Client: The target is the ribosomal processing cysteine protease Prp from Vulcanimicrobiota bacterium.

Target sequence: MLAVTLYCDARNRIAAIAARGHADFAERGQDIVCAGVSAILQAARLGLEEHAGVTLDVAQRPGSMTLRWPASVRDAEGVRAIVATAALAIEAIARRFPNHVQLHRRPISAKGGKRRGKTGIKLGKR

Starting binder: DLEILRKLLELHANSKDPEARRLGADALGEIIEDAKEPSEESRNEIKDAIYSLIDFAIILDPNAEEELDVSNEEIDKIADELLKELSQ

Backbone model:
């Protein structure tokens, strides 16, 4: 199972993307589902760094990857477009291969059990 | 048994990044609140909070691979223990 999570800040802007695990669709080097998700994430990283000029917090290890960008750039149209495109592409893969890829959307931990100003901008629960 | 969770929370709490410290505190608060009333939903929320600590921990300590390589089975065990220890 490859789990991809979109982390939203308190203003419901996507602030980070994290991927964990493996799709387990096929053996290493033959897993086109895992390769597809990985290519989308690398394209998003490249677009954020090279096209939108964002300095990312990046960590990548076997079986995990986290990209994070600062609040100052989260409203930029180029950043939103790159991230929205990656999310739509991963969602399409997850819909087709639900036993191998899941896409989640979560707040960065502003839940706290209490609600205040909860608006209807909630994507990808779980 | 809860050693992995303690290490994750300490990593966030000791970070020079105030966002990391806030994430750690909010995750702990969510875990405690959700553990009070066990259900399938609260179990999943606890697991999600632990996953968020892990997802961001690799940015905070790029060299702590072994300490941050937590399996899904280990997270399941941690969530089950938290529900057992903190529920009424």
């Amino acid at each position: 199972m490859l789990a991809v999570t979109l982390y939203c800040d308190a203003r419901n802007r996507i602030a980070a993307i994290a991927a964990r695990g493996h799709a387990d669709f096929a053996e290493r080097g033959q897993d086109i589902v895992c390769a597809g998700v990985s290519a989308i994430l690398q394209a998003a990283r490249l677009g954020l760094e090279e096209h939108a000029g964002v300095t990312l917090d990046v960590a990548q290890r076997p079986g995990s990857m986290t990209l994070r960008w600062p609040a100052s750039v989260r409203d930029a149209e180029g950043v939103r477009a790159i991230v929205a495109t990656a999310a739509l592409a991963i969602e399409a893969i997850a819909r087709r291969f639900p036993n191998h890829v899941q896409l989640h959307r979560r707040p960065i931990s502003a839940k706290g059990g209490k609600r205040r100003g909860k608006t209807g901008i909630k994507l990808g629960k779980r | 048994d809860l050693e992995i969770l303690r290490k994750l929370l300490e990593l966030h709490a000791n970070s020079k990044d105030p966002e990391a410290r806030r994430l750690g505190a909010d995750a702990l608060g969510e875990i405690i609140e959700d553990a009070k009333e066990p259900s399938e939903e609260s179990r999943n929320e606890i697991k999600d909070a632990i996953y968020s600590l892990i997802d961001f921990a690799i940015i905070l300590d790029p060299n702590a691979e072994e300490e941050l390589d937590v399996s899904n089975e280990e997270i399941d065990k941690i969530a089950d223990e938290l529900l057992k220890e903190l529920s009424q």

Consultant: Every structure and binding effect we discuss is computed, not measured.

Client: What does D55->L + D61->Q do to the binder in the first round?

Consultant: It makes a far poorer predicted binder than the start. D55, on binder helix 3, forms a salt bridge with target R20 and hydrogen bonds with target Y7 and T66, while loop residue D61 has no steady partner. The variant cannot be placed reliably, plausibly because leucine lacks the carboxylate, though the edits aren't separated.

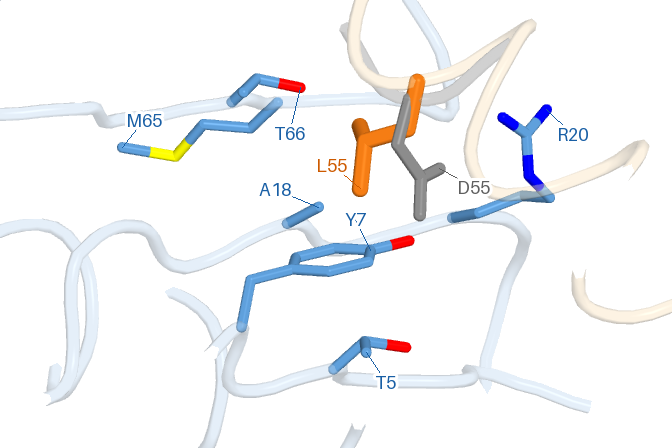
D55->L overlaid on the earlier pose, with the old side chain gray, the new one orange, and target residues including Y7, R20 and T66 blue. The close-ups each come from a single predicted structure, whose polar contacts are dashed; the discussion ignores those that don't recur across predictions.

Client: And I54->E + N63->E?

Consultant: Also a far poorer predicted binder, with no dependable pose. Binder I54 rests against target R20, and N63 has no regular contact. Glutamate might seem a natural partner for arginine, but nonpolar packing may matter more here.

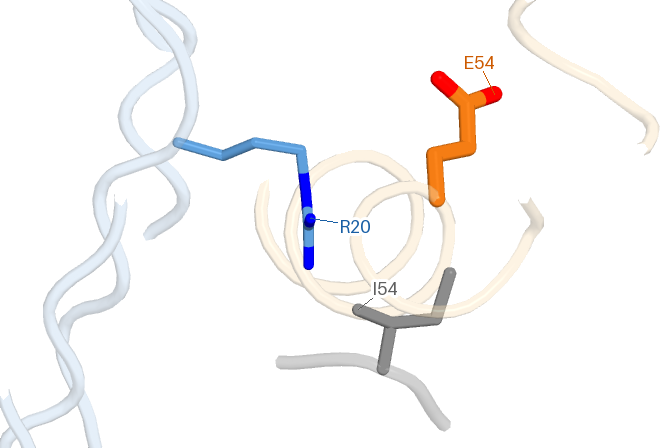
I54->E overlaid on the earlier pose, beside target R20.

Client: What about Y51->W + S52->Y, on helix 3?

Consultant: The pair gives a much poorer predicted binder. Binder Y51 originally lies against target R20, and S52 against target Y7. Both side chains grow, so crowding could explain why no convincing complex emerges.

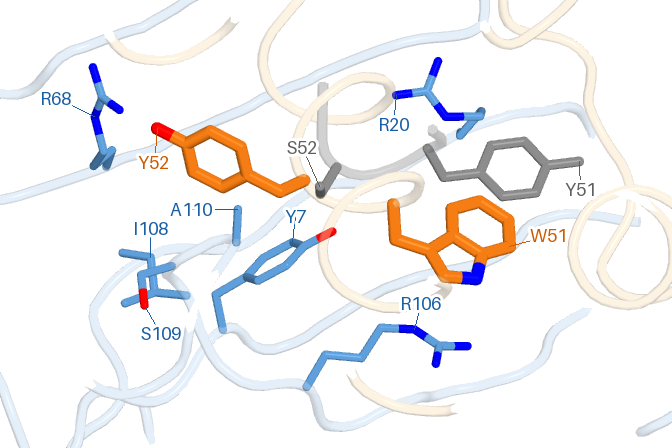
Y51->W + S52->Y with target Y7, R20 and R106.

Client: How does F56->Y + P62->Y fare?

Consultant: It is a far poorer predicted binder, and its placement is uncertain. Binder F56 nestles among target Y7, A16, T66 and R68, where an added hydroxyl may be hard to accommodate. P62 has no steady contact, but losing proline could loosen its loop.

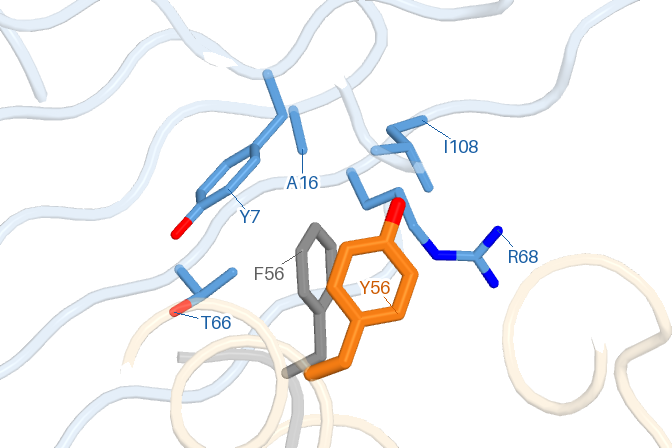
F56->Y among target Y7, A16, T66 and R68.

Client: And L23->M + N63->Q?

Consultant: As a predicted binder, it is about level with the start, which we keep. On binder helix 2, methionine touches target I108 as leucine does, suggesting either hydrophobic side chain serves. Binder position 63 still has no lasting partner.

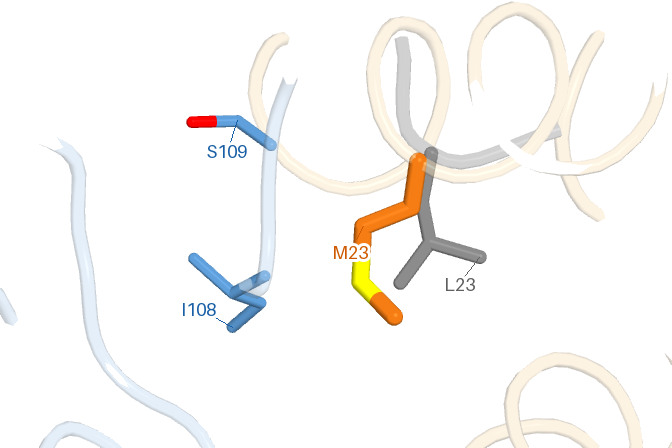
L23->M beside target I108 and S109.

Client: What happens with the loop edits D17->F + P62->I?

Consultant: We get a far poorer predicted binder with no reliable pose. Phenylalanine cannot replace the salt bridge from binder D17 to target R68. That is a plausible cost, although the proline is removed here too.

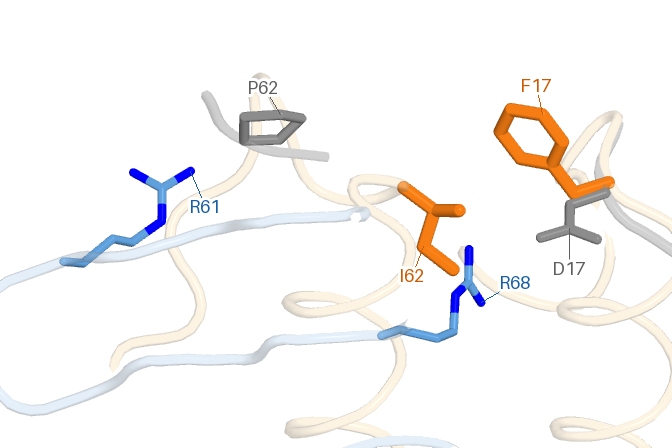
D17->F + P62->I overlaid on the earlier pose, with target R61 and R68.

Client: What about E30->R alone?

Consultant: That makes a poorer predicted binder. E30, on binder helix 2, has no steady contact, whereas arginine hydrogen bonds to the backbone of target A110 and the pose shifts. Positive charge may be unwelcome near this lysine- and arginine-rich stretch of the target, despite the added bond.

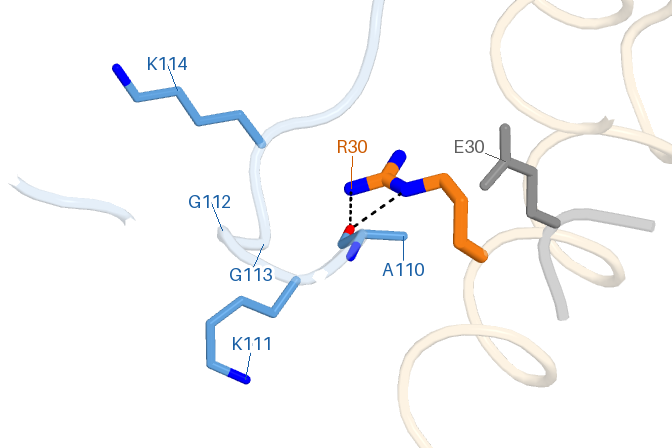
E30->R with target A110, K111 and K114.

Client: And next door, G29->D?

Consultant: This is a better predicted binder, and it becomes the best design so far. Where glycine has no regular partner, aspartate forms a salt bridge with target K111. Charge complementarity may explain the gain, though the pose also moves.

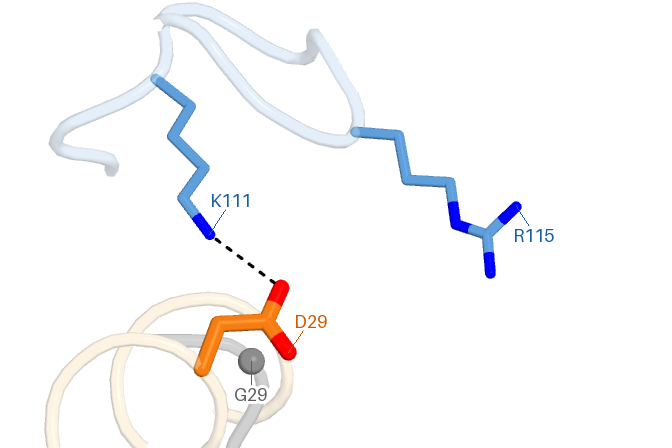
G29->D with target K111 and R115.

Client: Keeping D29, what does S52->A + F56->W do?

Consultant: It yields a better predicted binder, so both edits carry forward. Alanine preserves serine's packing against target Y7 and R106. Tryptophan retains target Y7 and R68, trading A16 and T66 for I108. Alanine's helix preference and the broader ring could each help, but neither gets separate credit.

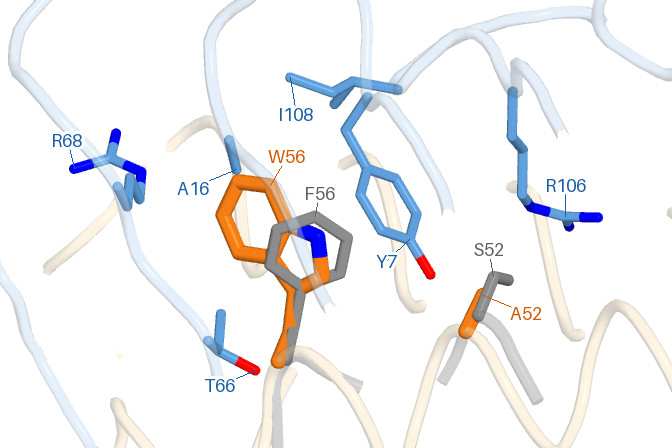
S52->A + F56->W with target Y7, R68, R106 and I108.

Client: How about D26->E + I58->Y on that design?

Consultant: It is a comparable predicted binder, and neither edit is kept. Binder position 26 still touches target S109 but loses its hydrogen bond there. Tyrosine at 58 meets target R61 instead of A59, M65 and T66.

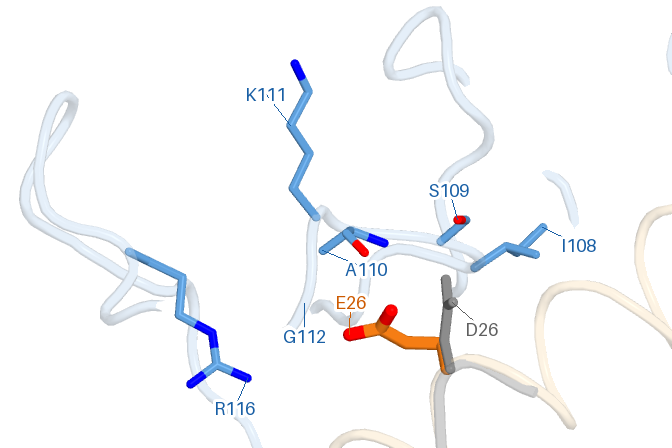
D26->E near target S109, A110 and K111.

Client: And D34->Q + A52->L?

Consultant: A far poorer predicted binder results, without a trustworthy pose. Binder D34 has no steady contact, while A52 sits against target Y7 and R106. Leucine may be too bulky there, as tyrosine may be in the earlier round.

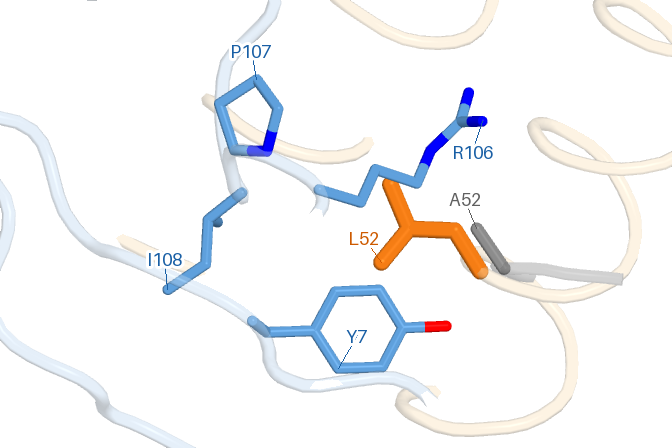
A52->L with target Y7, R106 and P107.

Client: What comes of L23->K + I59->L?

Consultant: A much poorer predicted binder. Binder L23 packs against target Y7 and I108, whereas lysine only hydrogen bonds to the I108 backbone. Leucine at 59 keeps all of isoleucine's partners, so I suspect lost hydrophobic packing at 23, without clearing the other edit.

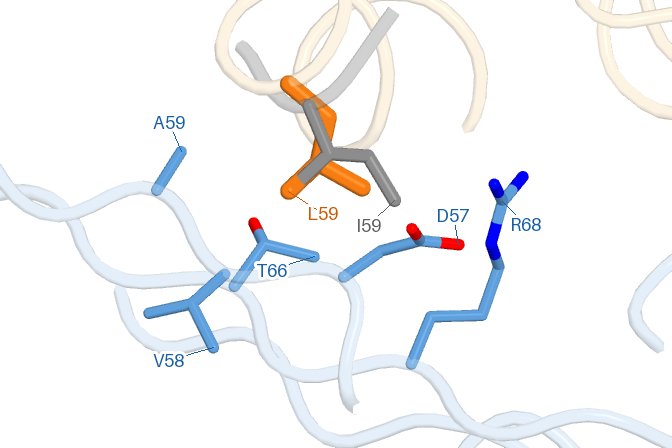
I59->L among target D57, V58, A59, T66 and R68.

Client: What about D17->Q + E30->S?

Consultant: Together they make a far poorer predicted binder. In the best design so far, D17 pairs with target R68, and E30 now pairs with target R106. Glutamine hydrogen bonds to target D57 and R68, and serine has no lasting contact. Neutral polar groups seem weak substitutes for these salt bridges.

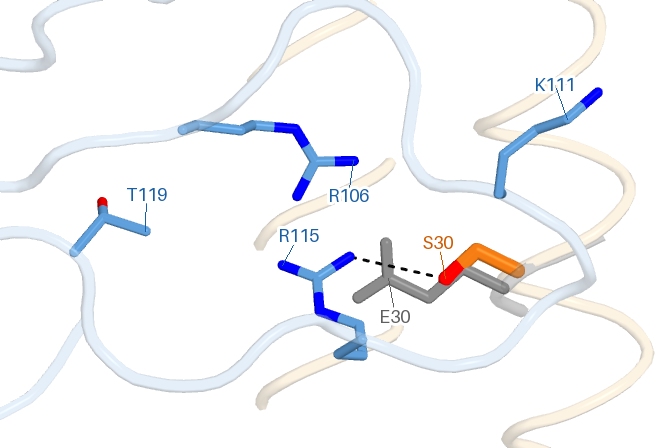
E30->S with target R106, K111 and R115.

Client: And E19->A + E30->L?

Consultant: Again the predicted binder is far poorer, this time with no dependable placement. Binder E19 bridges to target R68 and R74, despite sitting near the target's acidic D9. Losing those bridges, plus E30's to target R106, probably outweighs any relief from repulsion.

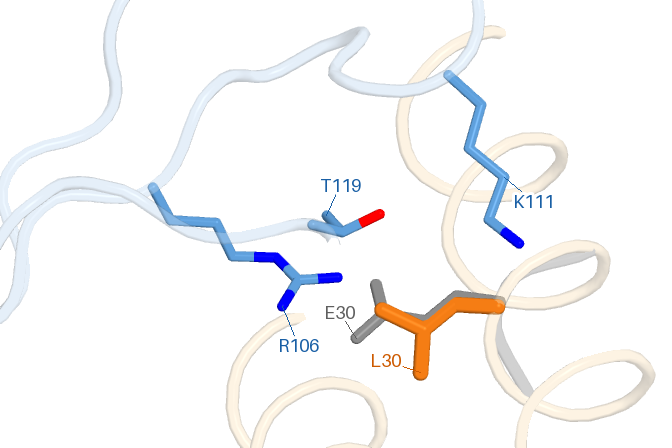
E30->L overlaid on the earlier pose, with target R106 and K111.

Client: How does E19->S + A52->L turn out?

Consultant: It too is a much poorer predicted binder with an unresolved pose. Serine removes the charge facing target R68 and R74, and leucine again adds bulk by target Y7 and R106. Either could be responsible.

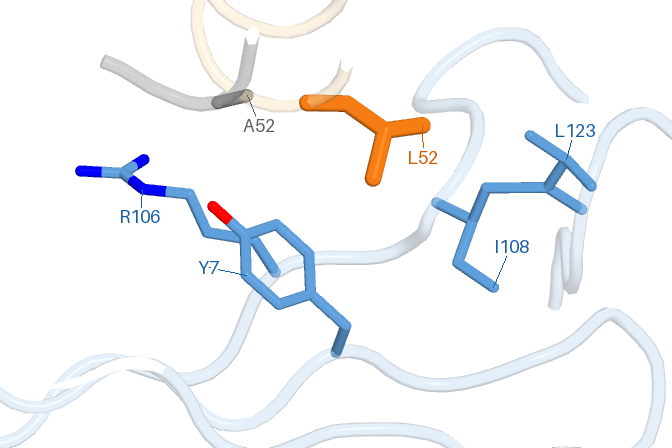
A52->L with target Y7, R106, I108 and L123.

Client: What does D29->G + I59->V do?

Consultant: It produces a far poorer predicted binder, which the contacts don't readily explain. Binder D29 has no steady partner by this stage, nor does glycine, and valine touches the same target residues as isoleucine. Glycine may destabilize helix 2, or the smaller valine may pack less snugly.

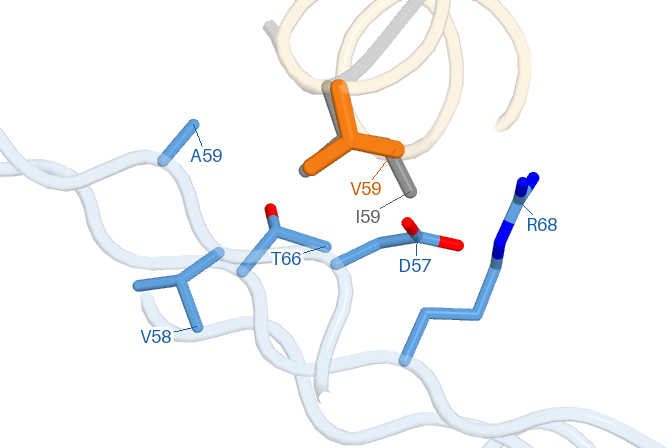
I59->V among target D57, V58, A59, T66 and R68.

Client: And R22->D + I58->F?

Consultant: That is a better predicted binder, and both edits stay. Binder position 22 touches target S109 before and after, but an acid may better suit this basic target. Phenylalanine leaves target A59, M65 and T66 for R61, and aromatic rings can stack against arginine. However, tyrosine makes the same switch in an earlier pair with no net gain, so the ring cannot be credited alone.

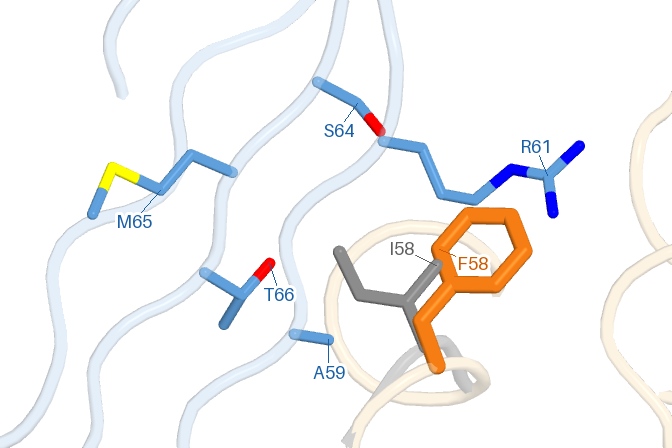
I58->F with target A59, R61, M65 and T66.

Client: Which design is best overall?

Consultant: The one carrying R22->D + G29->D + S52->A + F56->W + I58->F. It is a far better predicted binder than the start, with a confidently modelled interface.

Final sequence: DLEILRKLLELHANSKDPEARDLGADALDEIIEDAKEPSEESRNEIKDAIYALIDWAFILDPNAEEELDVSNEEIDKIADELLKELSQ

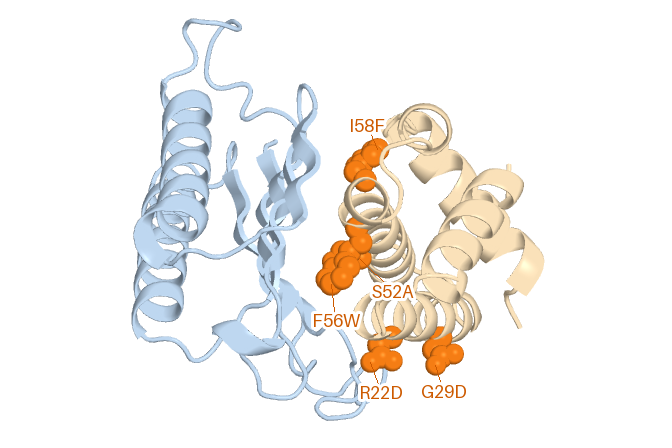
The whole final complex, with the target pale blue, the binder pale orange and side chains that differ from the start as orange spheres.

Client: So what does this target want from a binder?

Consultant: The predictions favor a packed center surrounded by acids. On binder helix 3, that means D55 engaging target Y7, R20 and T66, a small residue at 52, tryptophan at 56 and isoleucine at 59, with Y51 and F58 against target R20 and R61 respectively. Helix 2 contributes a hydrophobic side chain at 23, against target Y7 and I108.

Around that center, they favor binder acids at 17, 19 and 30, facing target R68, R74 and R106. Aspartate at 29 also helps, though its salt bridge doesn't persist, and the best design has another at 22. They disfavor bulk at 52, positive charge at 23 or 30, and removing the bridging acids. Most of these preferences come from paired edits, so the evidence for individual positions is firmest at 29 and 30.